# A Nanobody on a Nudix Hydrolase: Reading the Interface Edit by Edit

Our target is a Nudix hydrolase from Deinococcus, or perhaps one domain of it. Nudix hydrolases are enzymes that typically cleave nucleoside diphosphates linked to some other group. The binder is a nanobody of 124 residues. Every structure and every outcome in this talk is computed, not measured, and any of them may be mistaken.

Target sequence: MKPMRNIVLGIVEHHGKILVYQSTSPDTGVSFCRPLGGGIEHGEYADQALKREFLEELGTEIEVLENLGVIEEVFLWNGELAHQVFFLYRIRLLDPQFYSDNHFPVLDDSITALWKPLKDFHRGERLVPTGLLERISACGEAEPVLSPDQS

Starting nanobody: QVQLVESGGGLVQAGDSLRLACAASGITFSILKMGWFRQAPGKEREYIARISWKGGKAYYADSVKGRYTISRDNAKNTAYLQMNSLKPEDTANYYCAASFDPLAKRLVSEYDYWGQGTQVTVSS

Predicted starting complex, target first:
């Protein structure tokens, strides 16, 4: 039985783009993008984990701008039930080099971060977790229609 | 079906070295991030090391840094953990783990596949 994953993601927006990495689902072969972040370690608050993750991955400090809430996903993965909880924050990177079209560090052997136009996701490219695009793109409405904080 | 099988555990004396191997089958090994964890009796499973899928980046827990080396041989579908200068507190069941998440790091929950474990016992 797979344990629950508690994941924090940092949403960095710049000129109609967001900072993501691109990968491929091993089960389906379908490409997807996800914001940077990572697992919340025992004893960390989500924003502490996010600051740690951005120092580890990009070498930059961040400023948290807005709490965008939580998205839950429950799905089958390799025949087992997976349960993921995503804590979402809108943030700003404090190192200005990342905003001036500078080179991003390699996150793994073949994966780097990139600025991805939000319009690509509106046209059907996958942004995970499901529901994130709507959360980012809410215009003039801060209403938490699908905020899952009920226990 | 994906299988990870550890080998190389045993009883050694403090100061000895030991090399663990993790053989993978049923999957394309070269796209997996590999990790090693350990669990002593009554304790939670502890992160030890991880290595990127091409082997270009390796990372270690502070408790083993400088004494352990993780490596991989993608031609043999095998990951290794070289353990040097072993101490009695290194006694544990050692688990190989694999993840499709290229950003998997230190959390048990980030690893999708696990071996059965191999016991390492370090006596004084």
């Amino acid at each position: 039985m797979k344990p629950m994953r508690n994941i924090v993601l940092g949403i960095v927006e710049h000129h109609g783009k967001i900072l993501v990495y691109q990968s491929t689902s091993p089960d389906t072969g379908v490409s997807f993008c996800r914001p940077l972040g990572g697992g919340i370690e025992h004893g960390e608050y989500a924003d502490q984990a996010l600051k740690r993750e951005f120092l580890e991955e990009l070498g930059t400090e961040i400023e948290v701008l807005e709490n965008l809430g939580v998205i839950e996903e429950v799905f089958l993965w390799n025949g087992e039930l997976a349960h993921q909880v995503f804590f979402l924050y809108r943030i700003r990177l404090l190192d200005p080099q990342f905003y001036s079209d500078n080179h991003f560090p390699v996150l793994d052997d073949s994966i780097t971060a990139l600025w991805k136009p939000l319009k690509d996701f509106h046209r059907g490219e996958r942004l995970v977790p499901t529901g994130l695009l709507e959360r980012i793109s809410a215009c003039g409405e801060a209403e938490p229609v699908l905020s899952p904080d009920q226990s | 079906q994906v299988q990870l099988v550890e080998s190389g555990g045993g009883l050694v004396q403090a100061g000895d070295s030991l090399r663990l191997a993790c053989a993978a089958s049923g999957i394309t090994f070269s796209i997996l991030k590999m990790g090693w964890f350990r669990q002593a009796p009554g304790k939670e499973r502890e992160y030890i090391a991880r290595i990127s899928w091409k082997g270009g980046k390796a990372y270690y827990a502070d408790s083993v840094k400088g004494r352990y080396t993780i490596s991989r041989d993608n031609a043999k579908n095998t990951a290794y953990l070289q353990m040097n200068s072993l101490k009695p507190e290194d006694t544990a069941n050692y688990y190989c783990a694999a993840s499709f998440d290229p950003l998997a790091k230190r959390l048990v929950s980030e690893y999708d596949y696990w071996g059965q474990g191999t016991q390492v016992t370090v006596s004084s």

Residues are numbered sequentially along each chain as shown, so the nanobody numbers follow no antibody scheme.

## The site

The target offers a patch of mixed character. One helix presents Arg52 and three acids, Glu53, Glu56 and Glu57. A loop carries two more acids, Asp108 and Asp109, followed by Ser110 and Ile111. Positive charge sits at Lys2, Arg5 and Arg34, and between the charges lie greasier surfaces: Tyr21, Pro26, Leu36, Trp77.

In the starting model, the nanobody's CDR3 does most of the work. Its Lys105 and Arg106 face the helix acids, its Asp101 pairs with target Arg5, its Asp112 pairs with target Lys2, and its Phe100, Pro102 and Leu103 cover nonpolar ground. CDR1 sends Lys33 to Asp108, and CDR2 lies along the Asp109 loop. This design is our first incumbent, and each round changes one or two residues of whichever design is the incumbent at that point.

## The acidic helix and the edge of CDR3

The opening round makes the edit K105R/E110D. Lys105, in CDR3, forms salt bridges with target Glu53, Glu56 and Glu57; Glu110, further along the loop, only grazes Arg5 and Gly39. Both edits keep the sign of the charge. The calculation strongly disfavors the pair, and the incumbent stays. The model finds no reliable placement for either new side chain, so there are no contacts to explain the result.

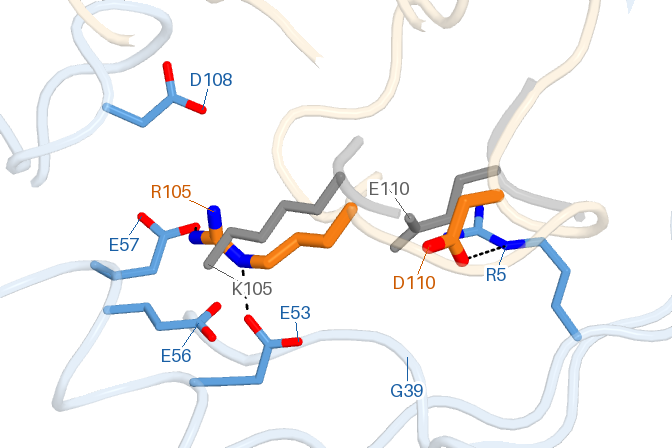
K105R/E110D in close-up, with the old side chains gray, the new ones orange and target residues, including Glu53, Glu56, Glu57 and Arg5, in blue. Here and below, any dashes link polar atoms that lie close in one sampled model; only those that persist from model to model count as bonds in the text.

The next round tries K33H/S109F. Lys33 in CDR1 holds a salt bridge with Asp108, while Ser109 in CDR3 rests against Pro3. This edit too is strongly disfavored, and the incumbent holds. His33 now has only a slight contact with Asp108. Phe109 reaches Arg5 and Gly39, with a hydrogen bond from its backbone to Arg5, but Ser52 and Lys57 in CDR2 lose their hydrogen bonds. Histidine is mostly uncharged at neutral pH, so a weaker pairing with Asp108 may contribute; the round cannot separate the two edits.

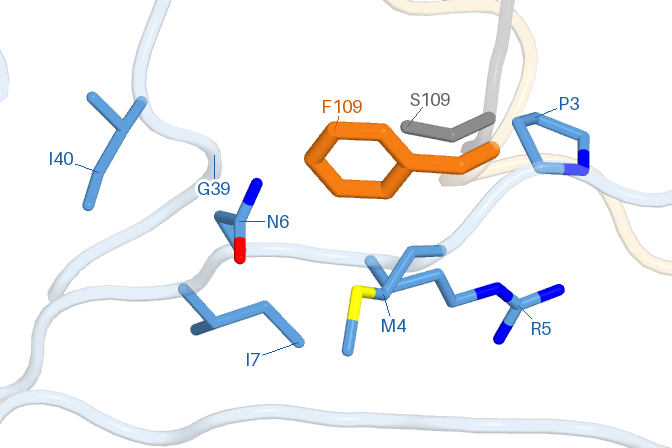
S109F in close-up, with target residues Pro3, Arg5 and Gly39 among those drawn.

## Pro26, Trp77 and the Asp109 loop

Now a single edit, F100Y. Phe100 in CDR3 packs against target Pro26 and Trp77, and tyrosine adds a hydroxyl to the same ring. The calculation neither favors nor disfavors it, and the incumbent is retained. Tyr100 keeps Pro26 but no longer packs on Trp77. Presumably the aromatic ring is what counts here, and both residues supply it.

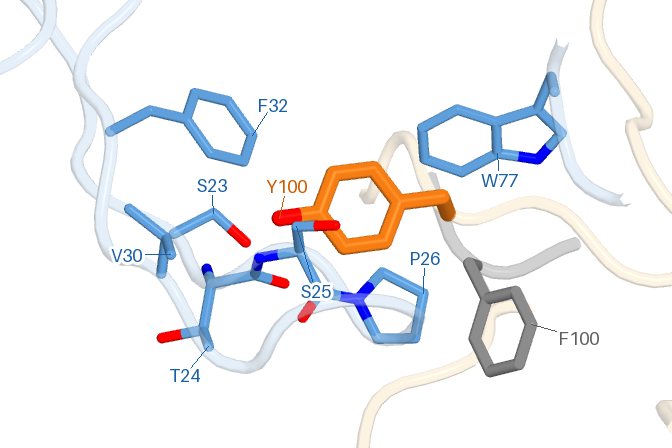
F100Y in close-up, with target residues Pro26 and Trp77 among those drawn.

K54T moves us to CDR2. Lys54 packs on Asp109 and hydrogen-bonds to it through its own backbone. Again the calculation sees little difference, and the incumbent remains in place. Thr54 still packs on Asp109 and still hydrogen-bonds to it. A small polar residue apparently serves about as well as a long charged one at this spot.

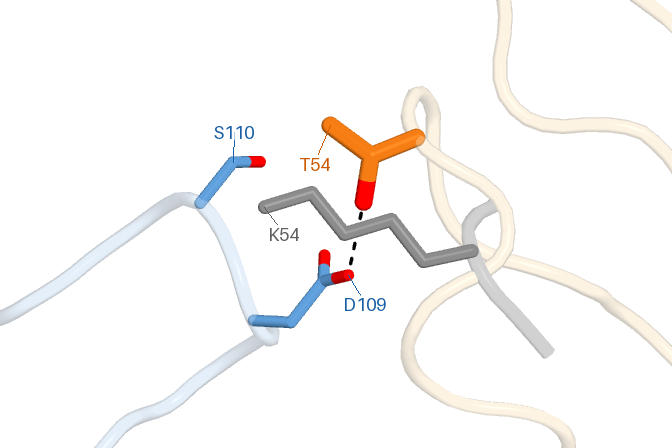
K54T in close-up, with target residues Asp109 and Ser110.

In the following round the edit is L32Y, in CDR1. Leu32 makes no steady contact with the target. The calculation strongly favors tyrosine, and the design carrying L32Y becomes the incumbent. Yet Tyr32 itself makes only a light contact with Pro26. Elsewhere, Phe100 gains Thr24 and Tyr113 gains a hydrogen bond to Asn78, while Lys57 loses its hydrogen bond and Lys105 its salt bridge with Glu56. These modest exchanges do not account for so large a gain.

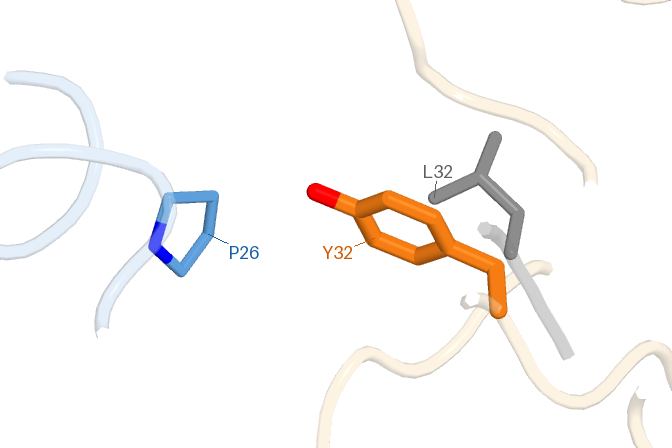
L32Y in close-up, with target residue Pro26.

## The nonpolar pocket and the charges around it

On this new incumbent comes L103F/D112L. Leu103 packs on Tyr21, Leu36, Glu57 and Ile111 of the target; Asp112 holds a salt bridge with Lys2. The pair is strongly disfavored, so the incumbent is unchanged. Neither new side chain is placed with any certainty. Leucine cannot pair with Lys2 as aspartate does, which is a likely part of the cost, though the larger ring at 103 may matter too.

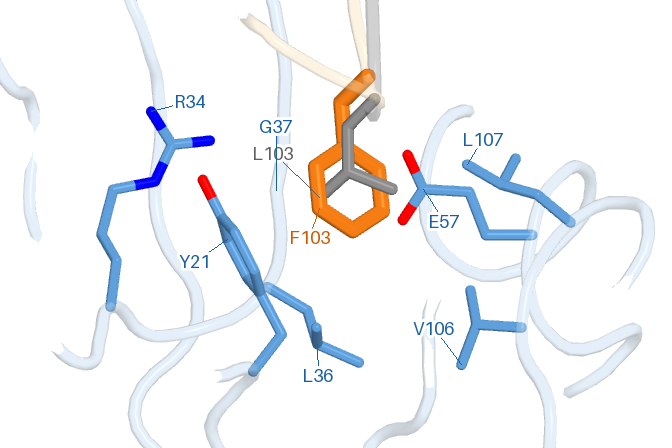
L103F in close-up, with target residues Tyr21, Leu36 and Glu57 among those drawn.

F100N/Y113Q revisits the aromatic side of CDR3. Phe100 now packs on Thr24, Ser25, Pro26 and Trp77, and Tyr113 both packs on Asn78 and hydrogen-bonds to it. The calculation comes down heavily against the edit, and the incumbent stands. Asn100 finds hydrogen bonds to Trp77 and Asn78, and Gln113 finds nothing steady. Other CDR3 residues even gain polar contacts, including a salt bridge from Glu110 to Arg5. The likely reading is that new polar contacts do not repay the loss of two aromatic rings.

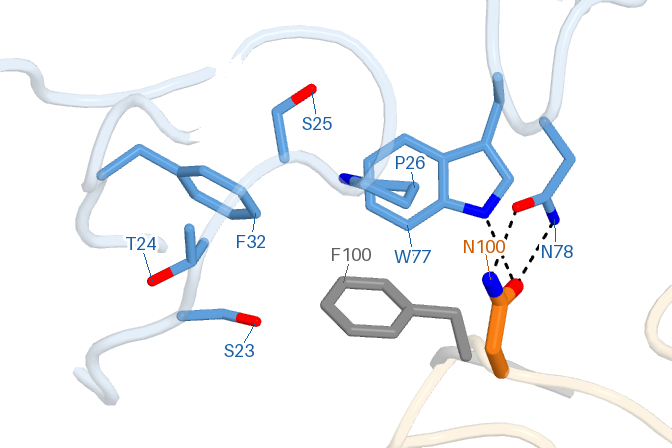
F100N in close-up, with target residues Pro26, Trp77 and Asn78 among those drawn.

K33Y/K57R addresses the target's Asp108 loop from CDR1 and CDR2. Lys33 has its salt bridge with Asp108, and Lys57 packs on Leu107 and Asp108. The calculation disfavors this edit, less severely than the one before, and the incumbent stays. Tyr33 merely brushes Asp108, and Arg57 spreads light contacts over Val106, Leu107, Asp108 and Asp109. Tyrosine carries no charge to offer Asp108, a probable weakness, but the effect of K57R is not isolated.

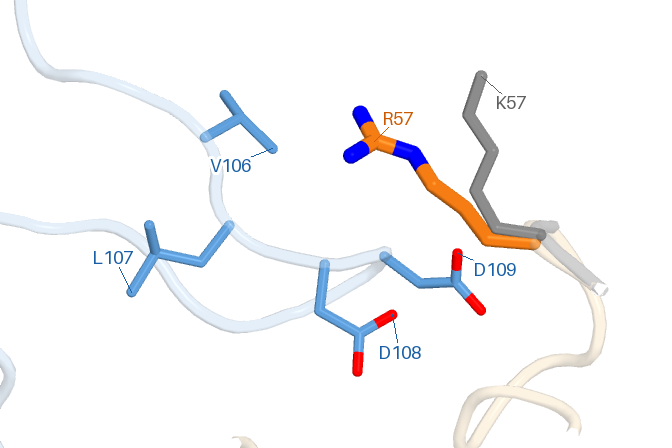
K57R in close-up, with target residues Val106, Leu107, Asp108 and Asp109.

With P102R/K105H we return to the middle of CDR3. Pro102 packs on Tyr21 and Ile111, and Lys105 forms salt bridges with Glu53 and Glu57. Strongly disfavored, says the calculation, and the incumbent is kept. The model commits to no placement for either replacement. Arg102 would bring a charge to a mostly nonpolar contact, which may hurt, but His105 could equally be at fault.

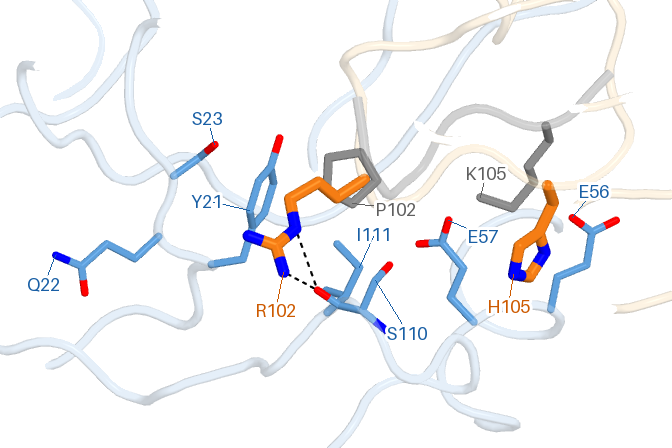
P102R/K105H in close-up, with target residues Tyr21, Glu56, Glu57 and Ile111 among those drawn.

L103M/V108I exchanges nonpolar residues for nonpolar residues. Leu103 packs on Tyr21, Leu36, Glu57 and Ile111, while Val108 has no steady contact. This edit is favored, and its design takes over as the incumbent. Met103 keeps Glu57 and Ile111 but gives up the other two, and Ile108 still touches nothing steadily. Around them, Trp53 reaches Ile111 and Asp101 adds a salt bridge with Arg34, though Glu110 now sits near Glu53, a like charge. The extra pairing at Arg34 may help; the direct contacts of the edited residues do not explain the gain.

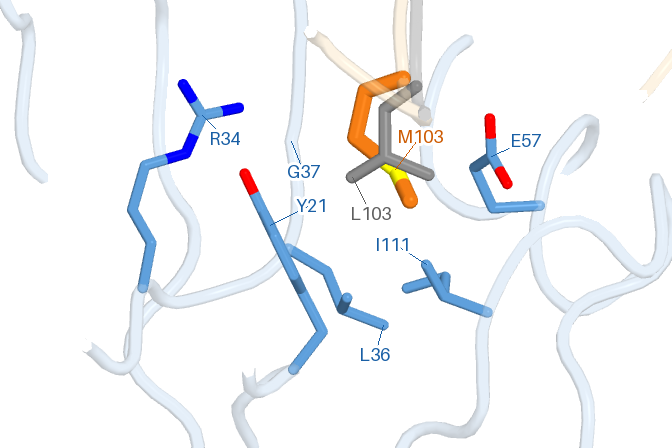
L103M in close-up, with target residues Tyr21, Leu36, Glu57 and Ile111 among those drawn.

## Lys2 and the helix acids

S52N/D112Y is tried next. Ser52 in CDR2 lightly touches Asp108 and Ser110, and Asp112 still pairs with Lys2. The outcome is strongly disfavored, and the incumbent remains. No trustworthy position emerges for either side chain. Tyrosine, like leucine earlier, lacks the negative charge that Lys2 meets in aspartate, so a lost salt bridge is again a plausible cause, with S52N a possible accomplice.

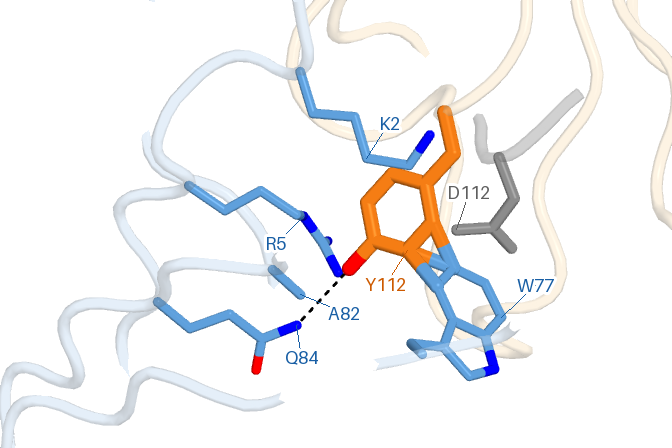
D112Y in close-up, with target residues Lys2 and Arg5 among those drawn.

K105R/E110D now returns, on a different background. Lys105 forms salt bridges with Glu53 and Glu57; Glu110 hydrogen-bonds to the backbone of Gly39 and sits near Glu53. The calculation strongly disfavors the pair here as well, and the incumbent is untouched. This time the side chains are placed, and they look well employed: Arg105 bridges all three helix acids, and Asp110 forms a salt bridge with Arg5. Some contacts are lost at a distance, such as Lys57 and Tyr59 on Asp108. The contacts do not explain so heavy a penalty.

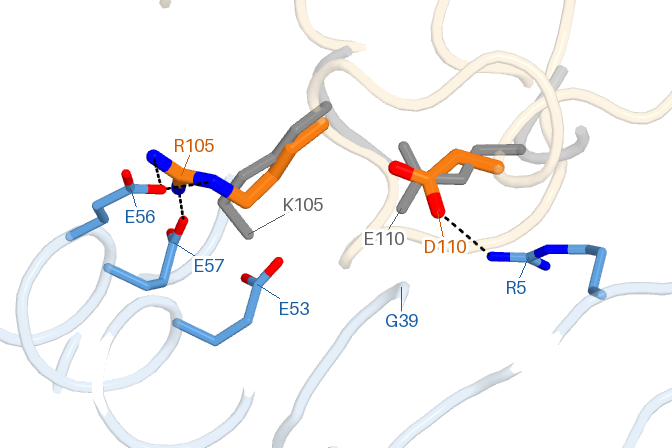
K105R/E110D in close-up on the newer incumbent, with target residues Arg5, Gly39, Glu53, Glu56 and Glu57.

## The arginine pair and its surroundings

D101S stands alone in its round. Asp101 in CDR3 forms salt bridges with two target arginines, Arg5 and Arg34. The calculation strongly disfavors serine, and the incumbent continues. Ser101 has no steady contact, and Trp53 and Ser109 lose theirs with Ile111 and Pro3. Serine is neutral and cannot form those salt bridges, which probably accounts for much of the loss.

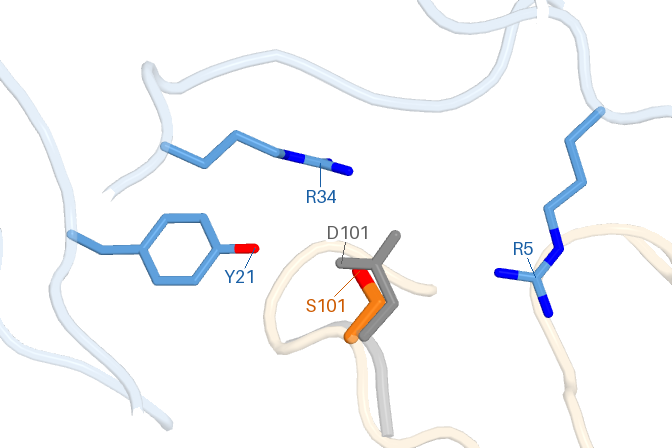
D101S in close-up, with target residues Arg5, Tyr21 and Arg34.

W53H/Y59K takes us back to CDR2. Trp53 packs on Ser110 and Ile111, and Tyr59 packs on Asp108. The calculation has no clear preference, and the incumbent is not replaced. His53 keeps Ser110 only, Lys59 stays on Asp108, and Ile31 gains Pro26. Much of the old contact survives, which fits the flat result.

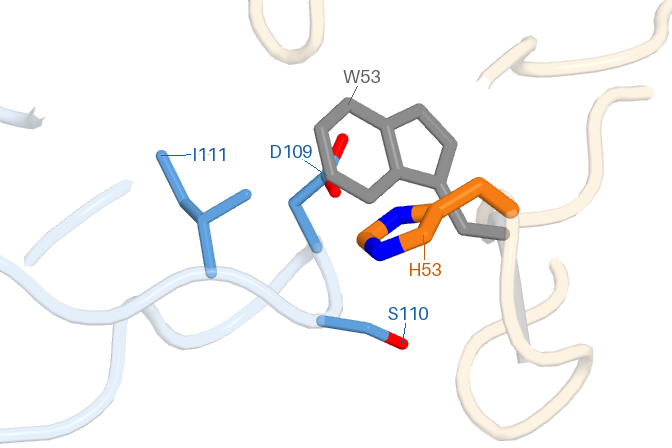
W53H in close-up, with target residues Asp109, Ser110 and Ile111.

D101G/Y113I comes next. Asp101 holds both arginines, and Tyr113 lightly touches Trp77 and Asn78. The pair is strongly disfavored, leaving the incumbent where it was. Neither substitute settles into a dependable position. Glycine has no side chain to pair with an arginine, a likely cause in line with D101S, although Y113I may add to it.

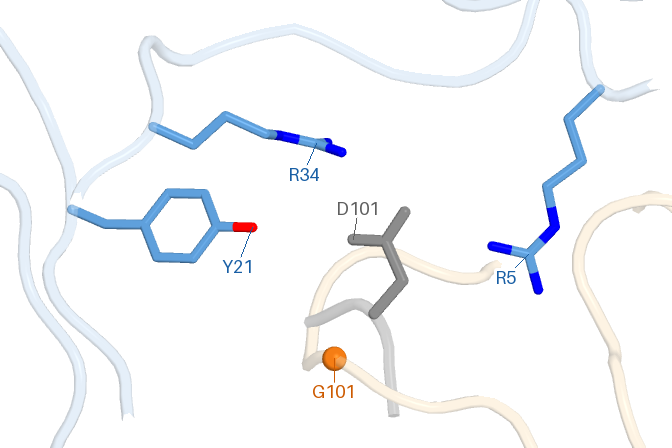
D101G in close-up, with target residues Arg5, Tyr21 and Arg34.

D101R/R106G alters two charged positions at once. Asp101 pairs with Arg5 and Arg34; Arg106 bridges Glu41 and Glu56, with target Arg52, a like charge, close by. The calculation is strongly against it, and the incumbent persists. The model offers no firm placement for either. Arg101 would set positive charge against positive charge, and Gly106 would abandon two acids, so both edits are suspects.

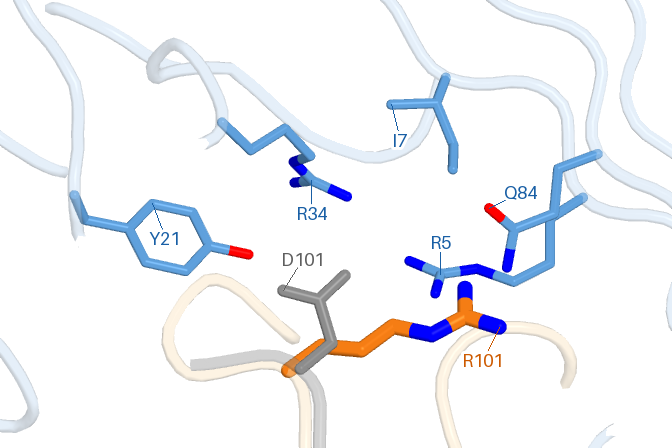
D101R laid onto the earlier design's pose, with target residues Arg5 and Arg34 among those drawn.

Y113F removes one hydroxyl. Tyr113 has only light contacts with Trp77 and Asn78. It is neither favored nor disfavored, and the incumbent keeps its place. Phe113 packs on Asn78. The hydroxyl seems to matter little here, as the remaining ring does comparable work.

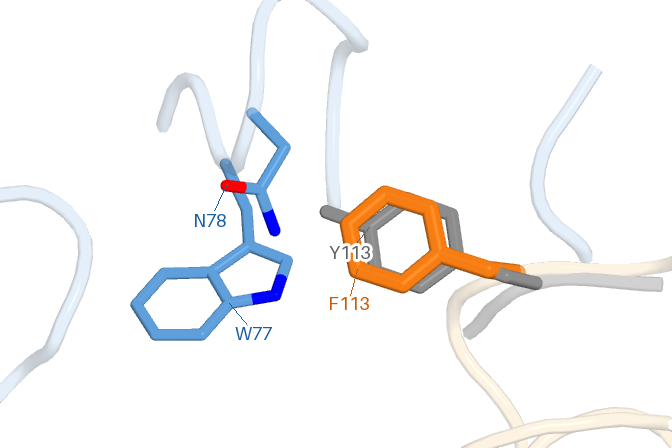
Y113F in close-up, with target residues Trp77 and Asn78.

G55S/E110D pairs a CDR2 edit with one in CDR3. Gly55 has no steady contact; Glu110 hydrogen-bonds to the backbone of Gly39 with Glu53 nearby. The calculation favors the pair, and this design becomes the incumbent. Ser55 hydrogen-bonds to the backbone of Asp108, and Asp110 forms a salt bridge with Arg5. Tyr32 also gains a hydrogen bond to Ser23 and packs on Ile111, while Trp53 loses both its contacts. The new polar contacts plausibly outweigh that loss, but the two edits are not separated.

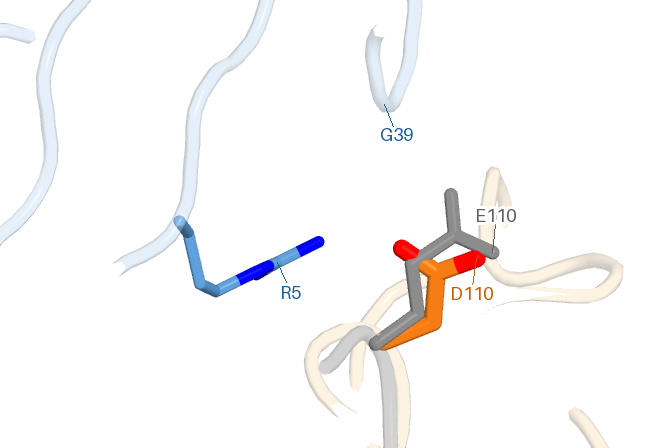
E110D in close-up, with target residues Arg5 and Gly39.

## The complex as it stands

The rounds end here, and the incumbent is the overall best. It carries L32Y, L103M, V108I, G55S and E110D, and the calculation strongly favors it over the starting design.

Final nanobody: QVQLVESGGGLVQAGDSLRLACAASGITFSIYKMGWFRQAPGKEREYIARISWKSGKAYYADSVKGRYTISRDNAKNTAYLQMNSLKPEDTANYYCAASFDPMAKRLISDYDYWGQGTQVTVSS

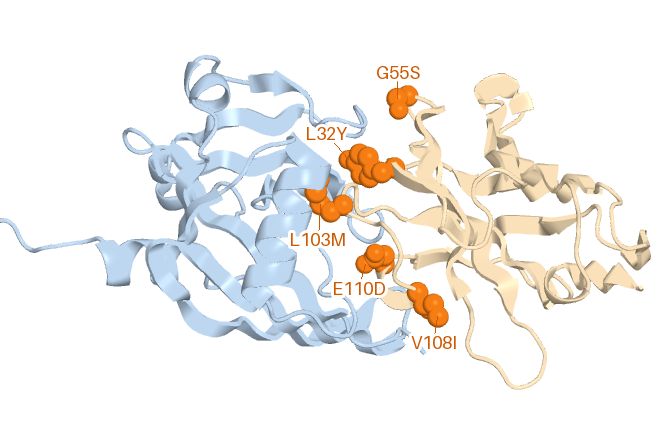
The whole final complex, with the target pale blue, the binder pale orange and the side chains that differ from the start shown as orange spheres.

## What this target wants from a binder

The predictions favor a CDR3 that matches charge with charge. Position 101 is the clearest case: it wants an acid facing Arg5 and Arg34, and serine alone, glycine in a pair and arginine in a pair are all strongly disfavored. Position 112 also appears to want its acid, opposite Lys2, although leucine and tyrosine were each tested alongside another edit.

Facing the helix acids, lysine at 105 is the safest choice. Arginine fails twice beside E110D, and histidine fails beside P102R. Since E110D also appears in a favored pair, suspicion falls on K105R, but G55S could be masking a cost. Arg106 looks useful from its contacts, without a clean test. In CDR1, Lys33 suits Asp108, and both less charged replacements do worse, always in company.

Between the charges, the site prefers nonpolar and aromatic side chains. Position 100 accepts phenylalanine or tyrosine, and 113 accepts either ring too; polar replacements at both together are strongly disfavored. Position 103 suits a flexible nonpolar residue such as methionine, with the caveat that V108I came along. Arginine at 102 is best avoided, pending a test on its own. Tyrosine at 32 is strongly favored by itself, for reasons the contacts leave open.

CDR2 is more forgiving: K54T and W53H/Y59K change little, and serine at 55 is a reasonable choice for reaching the backbone of Asp108. So the predictions favor keeping the charge pairs and the aromatic contacts, and exploring first where the interface tolerates change.